# Side-chain substitutions in a nanobody against PilT

The target was the twitching motility protein PilT from Clostridia, possibly a single domain of it.

Target sequence: MVTDMLKLFIGVKGSGKTKSLIDLVNKAVEASEGSVVCIEKGIKLRYDVNYRCRLINVDEYFVFDAGALYGFIAGILASNHDVTHVFVDSALRICNNDRDAFEKLLLSLDELSDSHKVDIVMTSSLPVEDADDIIKRYI

The site considered here was a largely helical surface, bordered by loops and a strand. The binder was a 117-residue nanobody that initially had no reliable predicted pose.

Starting sequence: EVQLVESGGGLVQPGGSLTLSCAASGFTFSDRFMAWYRQAPGKKRELVAFITGDGFTFYMDSVKGRFTISRDNAKNSVYLQMNSLRAEDTAVYYCAALDTDTLELSWGQGTLVTVSS

Modelled complex:
Amino acid sequence: MVTDMLKLFIGVKGSGKTKSLIDLVNKAVEASEGSVVCIEKGIKLRYDVNYRCRLINVDEYFVFDAGALYGFIAGILASNHDVTHVFVDSALRICNNDRDAFEKLLLSLDELSDSHKVDIVMTSSLPVEDADDIIKRYI
Amino acid sequence: EVQLVESGGGLVQPGGSLTLSCAASGFTFSDRFMAWYRQAPGKKRELVAFITGDGFTFYMDSVKGRFTISRDNAKNSVYLQMNSLRAEDTAVYYCAALDTDTLELSWGQGTLVTVSS
């Protein structure tokens, strides 16, 4: 059963995915009684997200593939039970554009989000017409 | 005030074993996410393994089945047992602790592991 707790926004560059993510982050910060975490590659979001969001640049933590990203998210959730939302901008890029590893990550994060009752929302630069059955579960 | 001191690095032959230790002080250790990272010459620093306060472990695929991370909360220490070492495991190994409030990593000084004939 696909849960509502993992959501993926896809589309070509310039399709508004990052602006949609920023809006959701800021709404989550206002609504959540717990911690909101936002993961990005680089420092693109710092001026757009609410300062109460824990904004993480994966480059500073040397997260360079899907396995490391999964481990990092799992570690955050295991270590901090107050987290209610995890946002990941440019998730496929963080996974080195490895489509197979990215799709395995989605399946693993779906289980993780359900077990910890945490909303996970990600963006990826992937044209909608390129979505296969696994990707379509979460768009 | 956070201090992480790695030890146990050295020269080892391929196929050999080595145990790294990290002694921690300056924070509440028992609930802290602890990790080992490594950096080979000319490469980016990369995650090797981590262990959470409640004992959840994670391993990168490159070391899974060969390396074991563990902790001893009574000694404020985290360990990395490295078996079946390969030349590509040659790196400076860093102990790291995650601050669960700020999500920043604190780092040790590193300990060099050289795997060579």

All structures and binding outcomes were computed, and none was measured. Numbering runs sequentially along each chain and follows no antibody scheme.

## Step 1: F58L

The modeled complex suggested that F58L, in CDR2, loosened binding relative to the starting design. Neither version could be placed reliably, so contacts offered no explanation. The starting design remained the current lead.

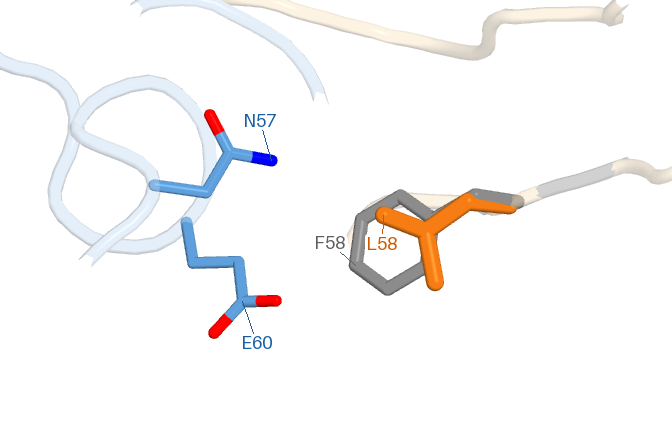
F58L near target N57 and E60, with the old binder laid onto the new pose, the old side chain gray, the new one orange and target residues blue. The close-ups each come from a single predicted structure, whose polar contacts are dashed; the text goes by what most predictions agree on, which may be fewer bonds.

## Step 2: L103M

L103M, in CDR3, was predicted to be highly beneficial for binding and became the current lead. The nanobody now had a defined pose, with M103 against target I56, Y61, F72 and I76 and a backbone hydrogen bond to Y61. Flexible, unbranched methionine probably fitted this hydrophobic cluster better than leucine.

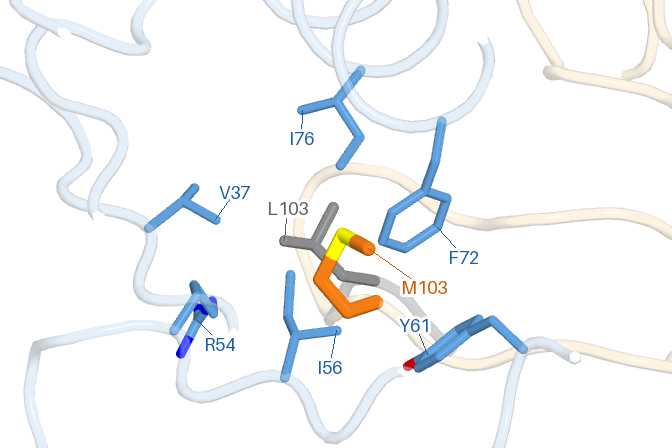
L103M among target V37, R54, I56, Y61, F72 and I76.

## Step 3: F33Y/T100L

Once F33Y/T100L was made, the predicted interaction was severely undermined, and the pair was dropped. In the current lead, F33 in CDR1 lay against target G75, while T100 in CDR3 touched target S79 and made a backbone hydrogen bond to N80. The variant had no dependable pose. The added hydroxyl, the larger leucine or both could have been responsible.

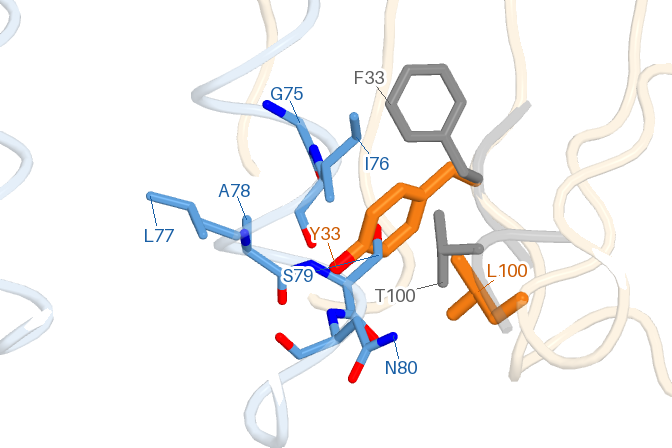
F33Y/T100L laid onto the earlier pose, beside target G75 through N80.

## Step 4: T100G

Checked in silico, T100G looked like a major downgrade and was discarded. Glycine made a backbone hydrogen bond to target R54 in place of threonine's contacts with S79 and N80, and binder M103 lost target Y61 and F72. Removing the side chain may have loosened CDR3 enough to unseat the methionine.

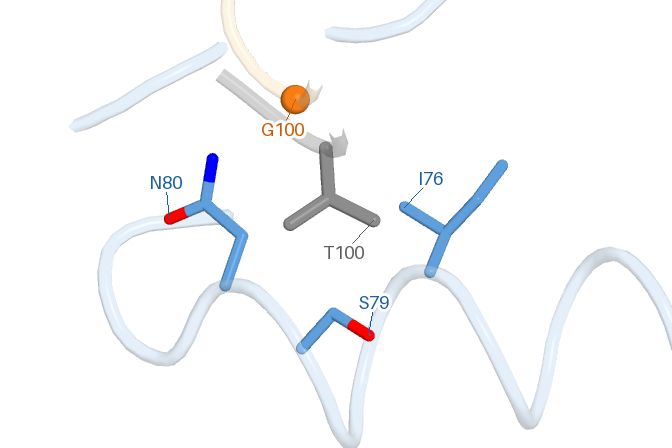
T100G beside target I76, S79 and N80.

## Step 5: T100G/M103L

With the current lead as the baseline, T100G/M103L sharply lowered predicted affinity and was not kept. G100 retained the backbone bond to target N80 but not the S79 contact. L103 lay against target V37, R54, I56 and I76, keeping the backbone bond to Y61 but no longer packing against Y61 or F72. Binder L47 and T52 gained contacts while F56 and L98 lost theirs, suggesting a wider rearrangement.

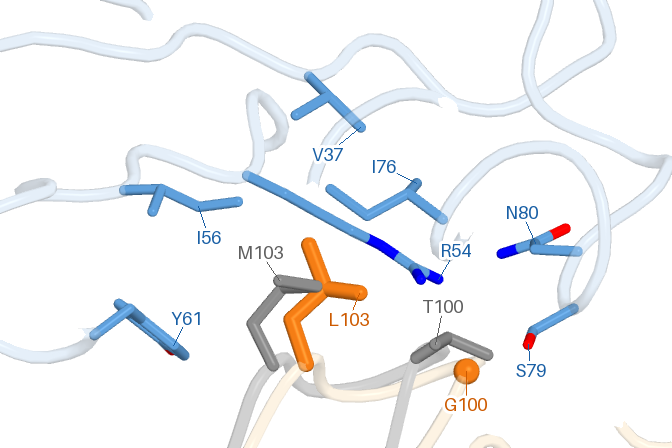
T100G/M103L with target V37, R54, I56, Y61, I76, S79 and N80.

## Step 6: L105Y

When L105Y was introduced in CDR3, the computed verdict was severe impairment, so leucine stayed. L105 had rested against target Y61, whereas the tyrosine variant could not be placed reliably. The larger, more polar ring may not have fitted there.

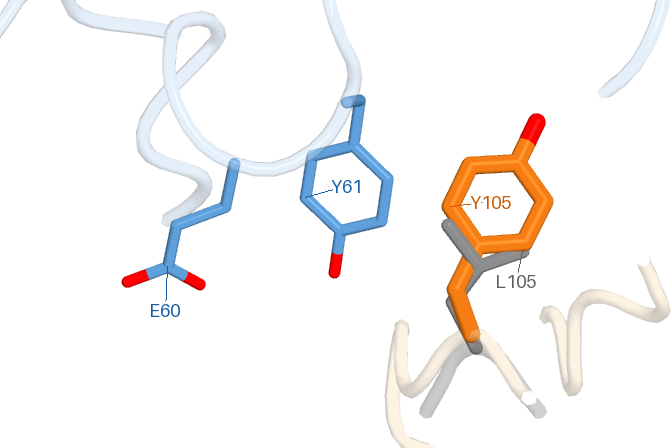
L105Y beside target E60 and Y61.

## Step 7: T100L/M103L

The modeled complex suggested that T100L/M103L loosened binding, and the current lead stood. L100 exchanged threonine's contacts for a backbone bond to target R54, while binder D101 lost its own. L103 touched target R54 and I56 and kept the backbone bond to Y61, but lost the packing against Y61, F72 and I76. That loss plausibly contributed, although the two effects were not separated.

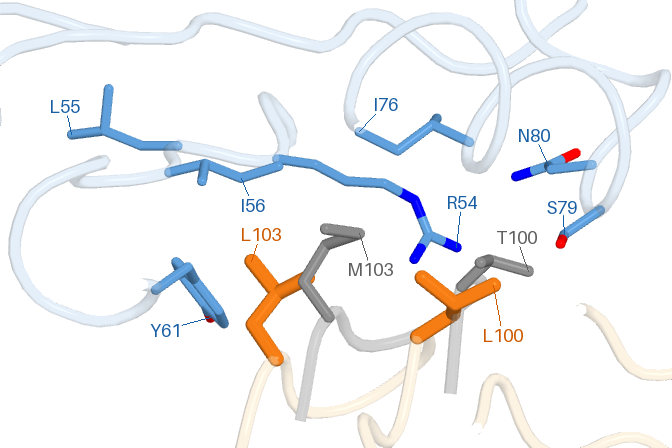
T100L/M103L with target R54, I56, Y61, I76, S79 and N80.

## Step 8: F58N

F58N was predicted to be strongly detrimental and was rejected. F58 had covered target Y70 and G71, whereas asparagine hydrogen-bonded to the backbone of target F62 in a shifted pose. Binder D31, L47 and T52 found new contacts, but framework Y37, K44 and R45 lost theirs with target Y61, F64 and F62, respectively. The aromatic ring probably helped set the nanobody's orientation.

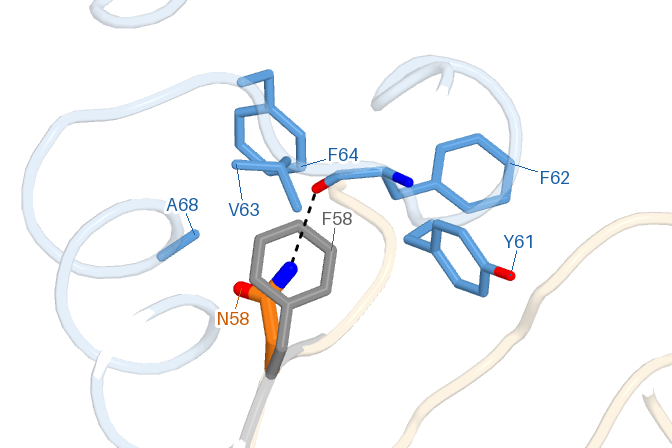
F58N near target Y61, F62, F64 and A68, with the old binder laid onto the new pose.

## Step 9: F33S

Once F33S was made, the modeled interaction was greatly weakened, and the current lead was unchanged. Phenylalanine had touched target G75, but serine left no trustworthy pose. Glycine exposes a flat patch of helix, which a small polar side chain probably covered poorly.

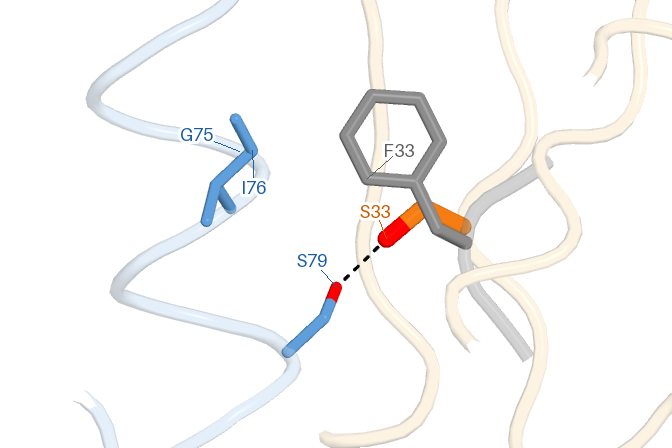
F33S beside target G75, I76 and S79.

## Step 10: M103Y

In silico, M103Y looked like a large downgrade and was set aside. Tyrosine kept target I56, I76 and the backbone bond to Y61, but packed against V37 and R54 instead of Y61 and F72. Binder T100 also lost its bond to target N80. The rigid ring apparently could not sit as methionine had.

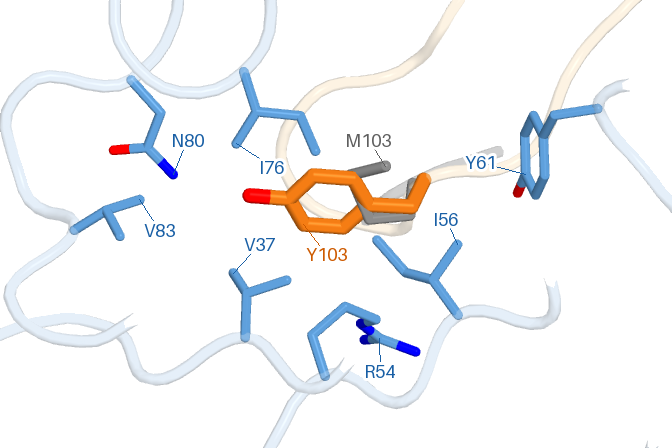
M103Y among target V37, R54, I56, Y61, I76 and N80.

## Step 11: T102W

Against the current lead, T102W in CDR3 steeply lowered predicted affinity and was dropped. T102 had only grazed target R54, yet the tryptophan variant had no settled pose. So slight a contact did not explain the loss, though bulk may have distorted the loop.

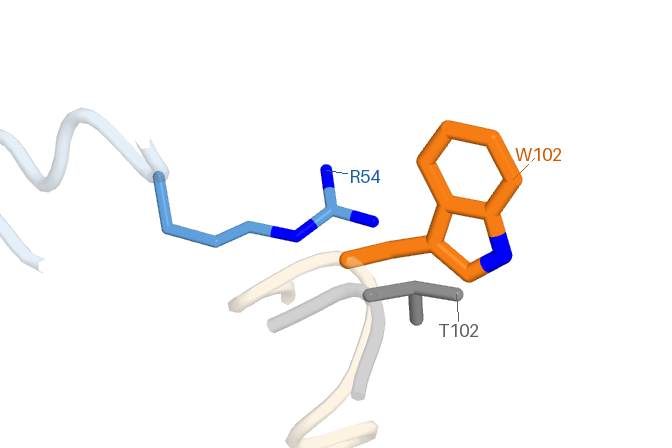
T102W beside target R54.

## Step 12: D101F/E104D

When D101F/E104D was introduced in CDR3, the computed verdict was improvement, making this the current lead. D101 had made a backbone hydrogen bond to target R54 and a hydrogen bond to N80, whereas F101 packed against N80. Binder position 104 had no persistent contact before or after. New packing, or less negative charge near target D82, may have helped, but neither substitution was tested alone.

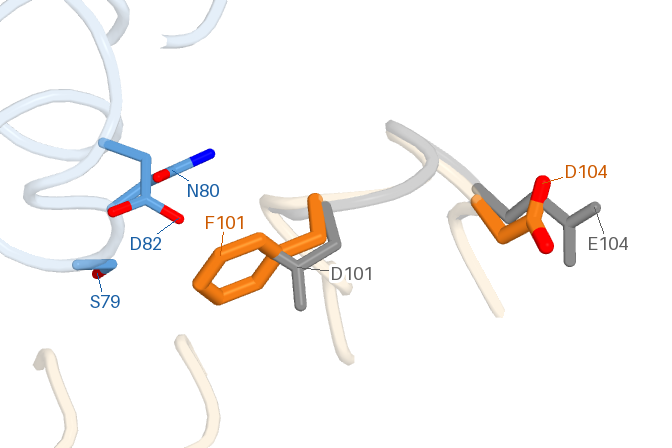
D101F/E104D with target S79, N80 and D82.

## Step 13: M103W

The modeled complex suggested that M103W loosened binding, so methionine stayed. Tryptophan matched its contacts with target R54, I56, Y61, F72 and I76, but binder T100 and F101 both lost their hold on target N80. Accommodating the larger ring seemed to come at the expense of neighboring loop residues.

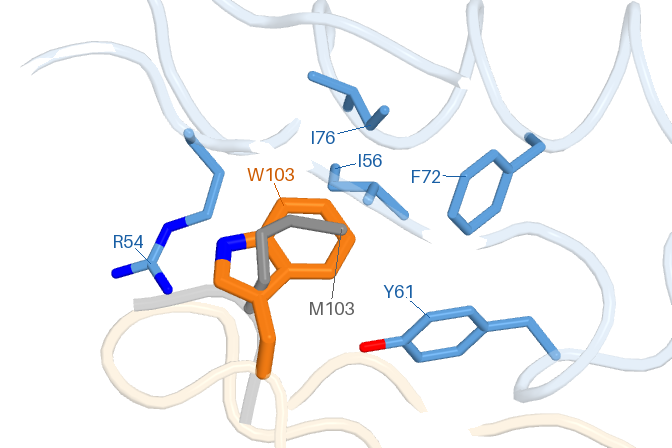
M103W among target R54, I56, Y61, F72 and I76.

## Step 14: F33L

F33L was predicted to benefit binding and was carried into the current lead. Leucine kept the contact with target G75. Binder T100 gained packing against target I76, while binder Y37 lost its hydrogen bond to the backbone of target Y61. A smaller but still hydrophobic side chain may have let CDR3 settle closer.

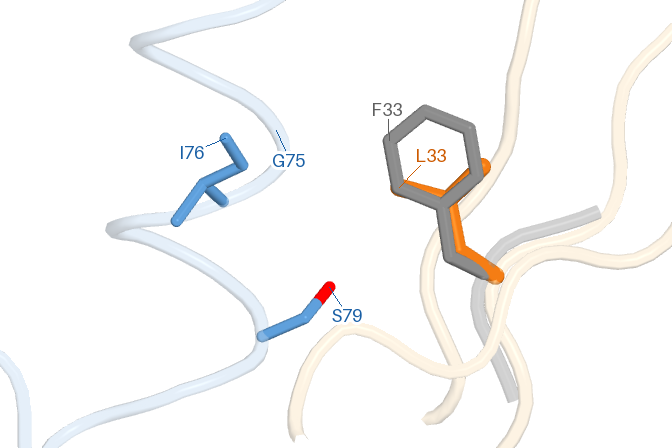
F33L beside target G75, I76 and S79.

## Step 15: F50Y

Once F50Y was made in CDR2, the predicted interaction was roughly preserved, and the current lead stood. Tyrosine kept the packing against target G71 and G75 and added hydrogen bonds to their backbones. The cost of stripping water from the hydroxyl may have offset those bonds.

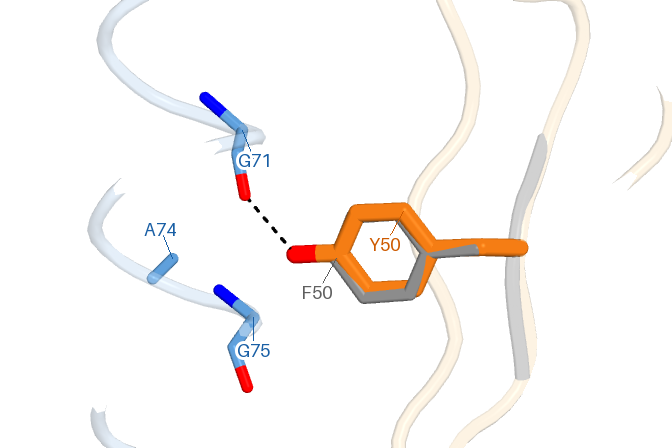
F50Y beside target G71, A74 and G75.

## Step 16: F101K

Checked in silico, F101K looked like a wash and was not adopted. Lysine traded packing against target N80 for a backbone bond to R54 and a salt bridge with D82. The two sets of interactions appeared to be of similar value.

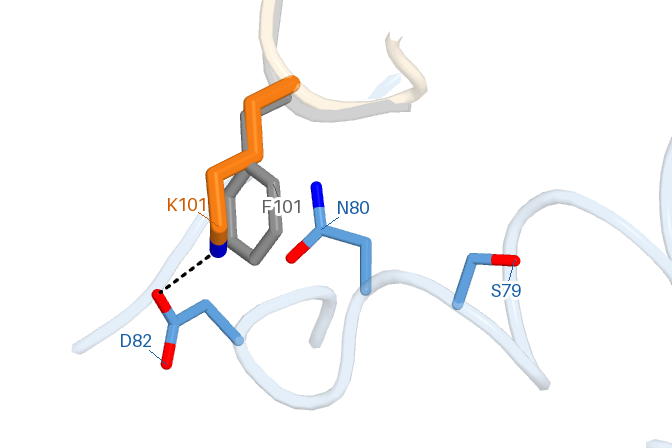
F101K beside target S79, N80 and D82.

## The final design: F33L/D101F/L103M/E104D

The best design came from step 14. It had a confidently modeled interface and was predicted to bind far better than the start.

Final sequence: EVQLVESGGGLVQPGGSLTLSCAASGFTFSDRLMAWYRQAPGKKRELVAFITGDGFTFYMDSVKGRFTISRDNAKNSVYLQMNSLRAEDTAVYYCAALDTFTMDLSWGQGTLVTVSS

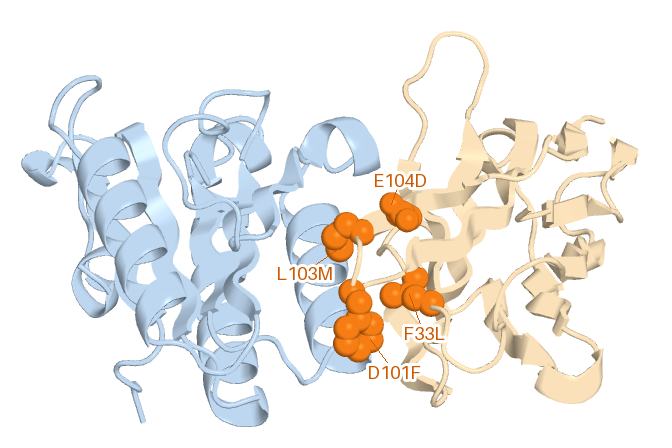
The final complex, with the target pale blue, the binder pale orange and the side chains that differ from the start as orange spheres.

The predictions favored a mainly hydrophobic interface built around binder M103, which reached target R54, I56, Y61, F72 and I76. Leucine, tyrosine and tryptophan all fared worse there. Nearby in CDR3, they favored threonine over glycine at 100 and leucine over tyrosine at 105, while 101 accepted phenylalanine or lysine.

Over target Y70, G71 and G75, the favored binder residues were leucine at 33, phenylalanine at 58, and phenylalanine or tyrosine at 50. Binder F56, L98 and framework Y37, K44, R45, M60 and W107 completed the interface but were never varied.

The predictions argued against small polar residues at binder positions 33 and 58, and against bulky rings at 102, 103 and 105. They gave little reward for new hydrogen bonds, favoring designs that kept M103 seated and the neighboring loop against target N80.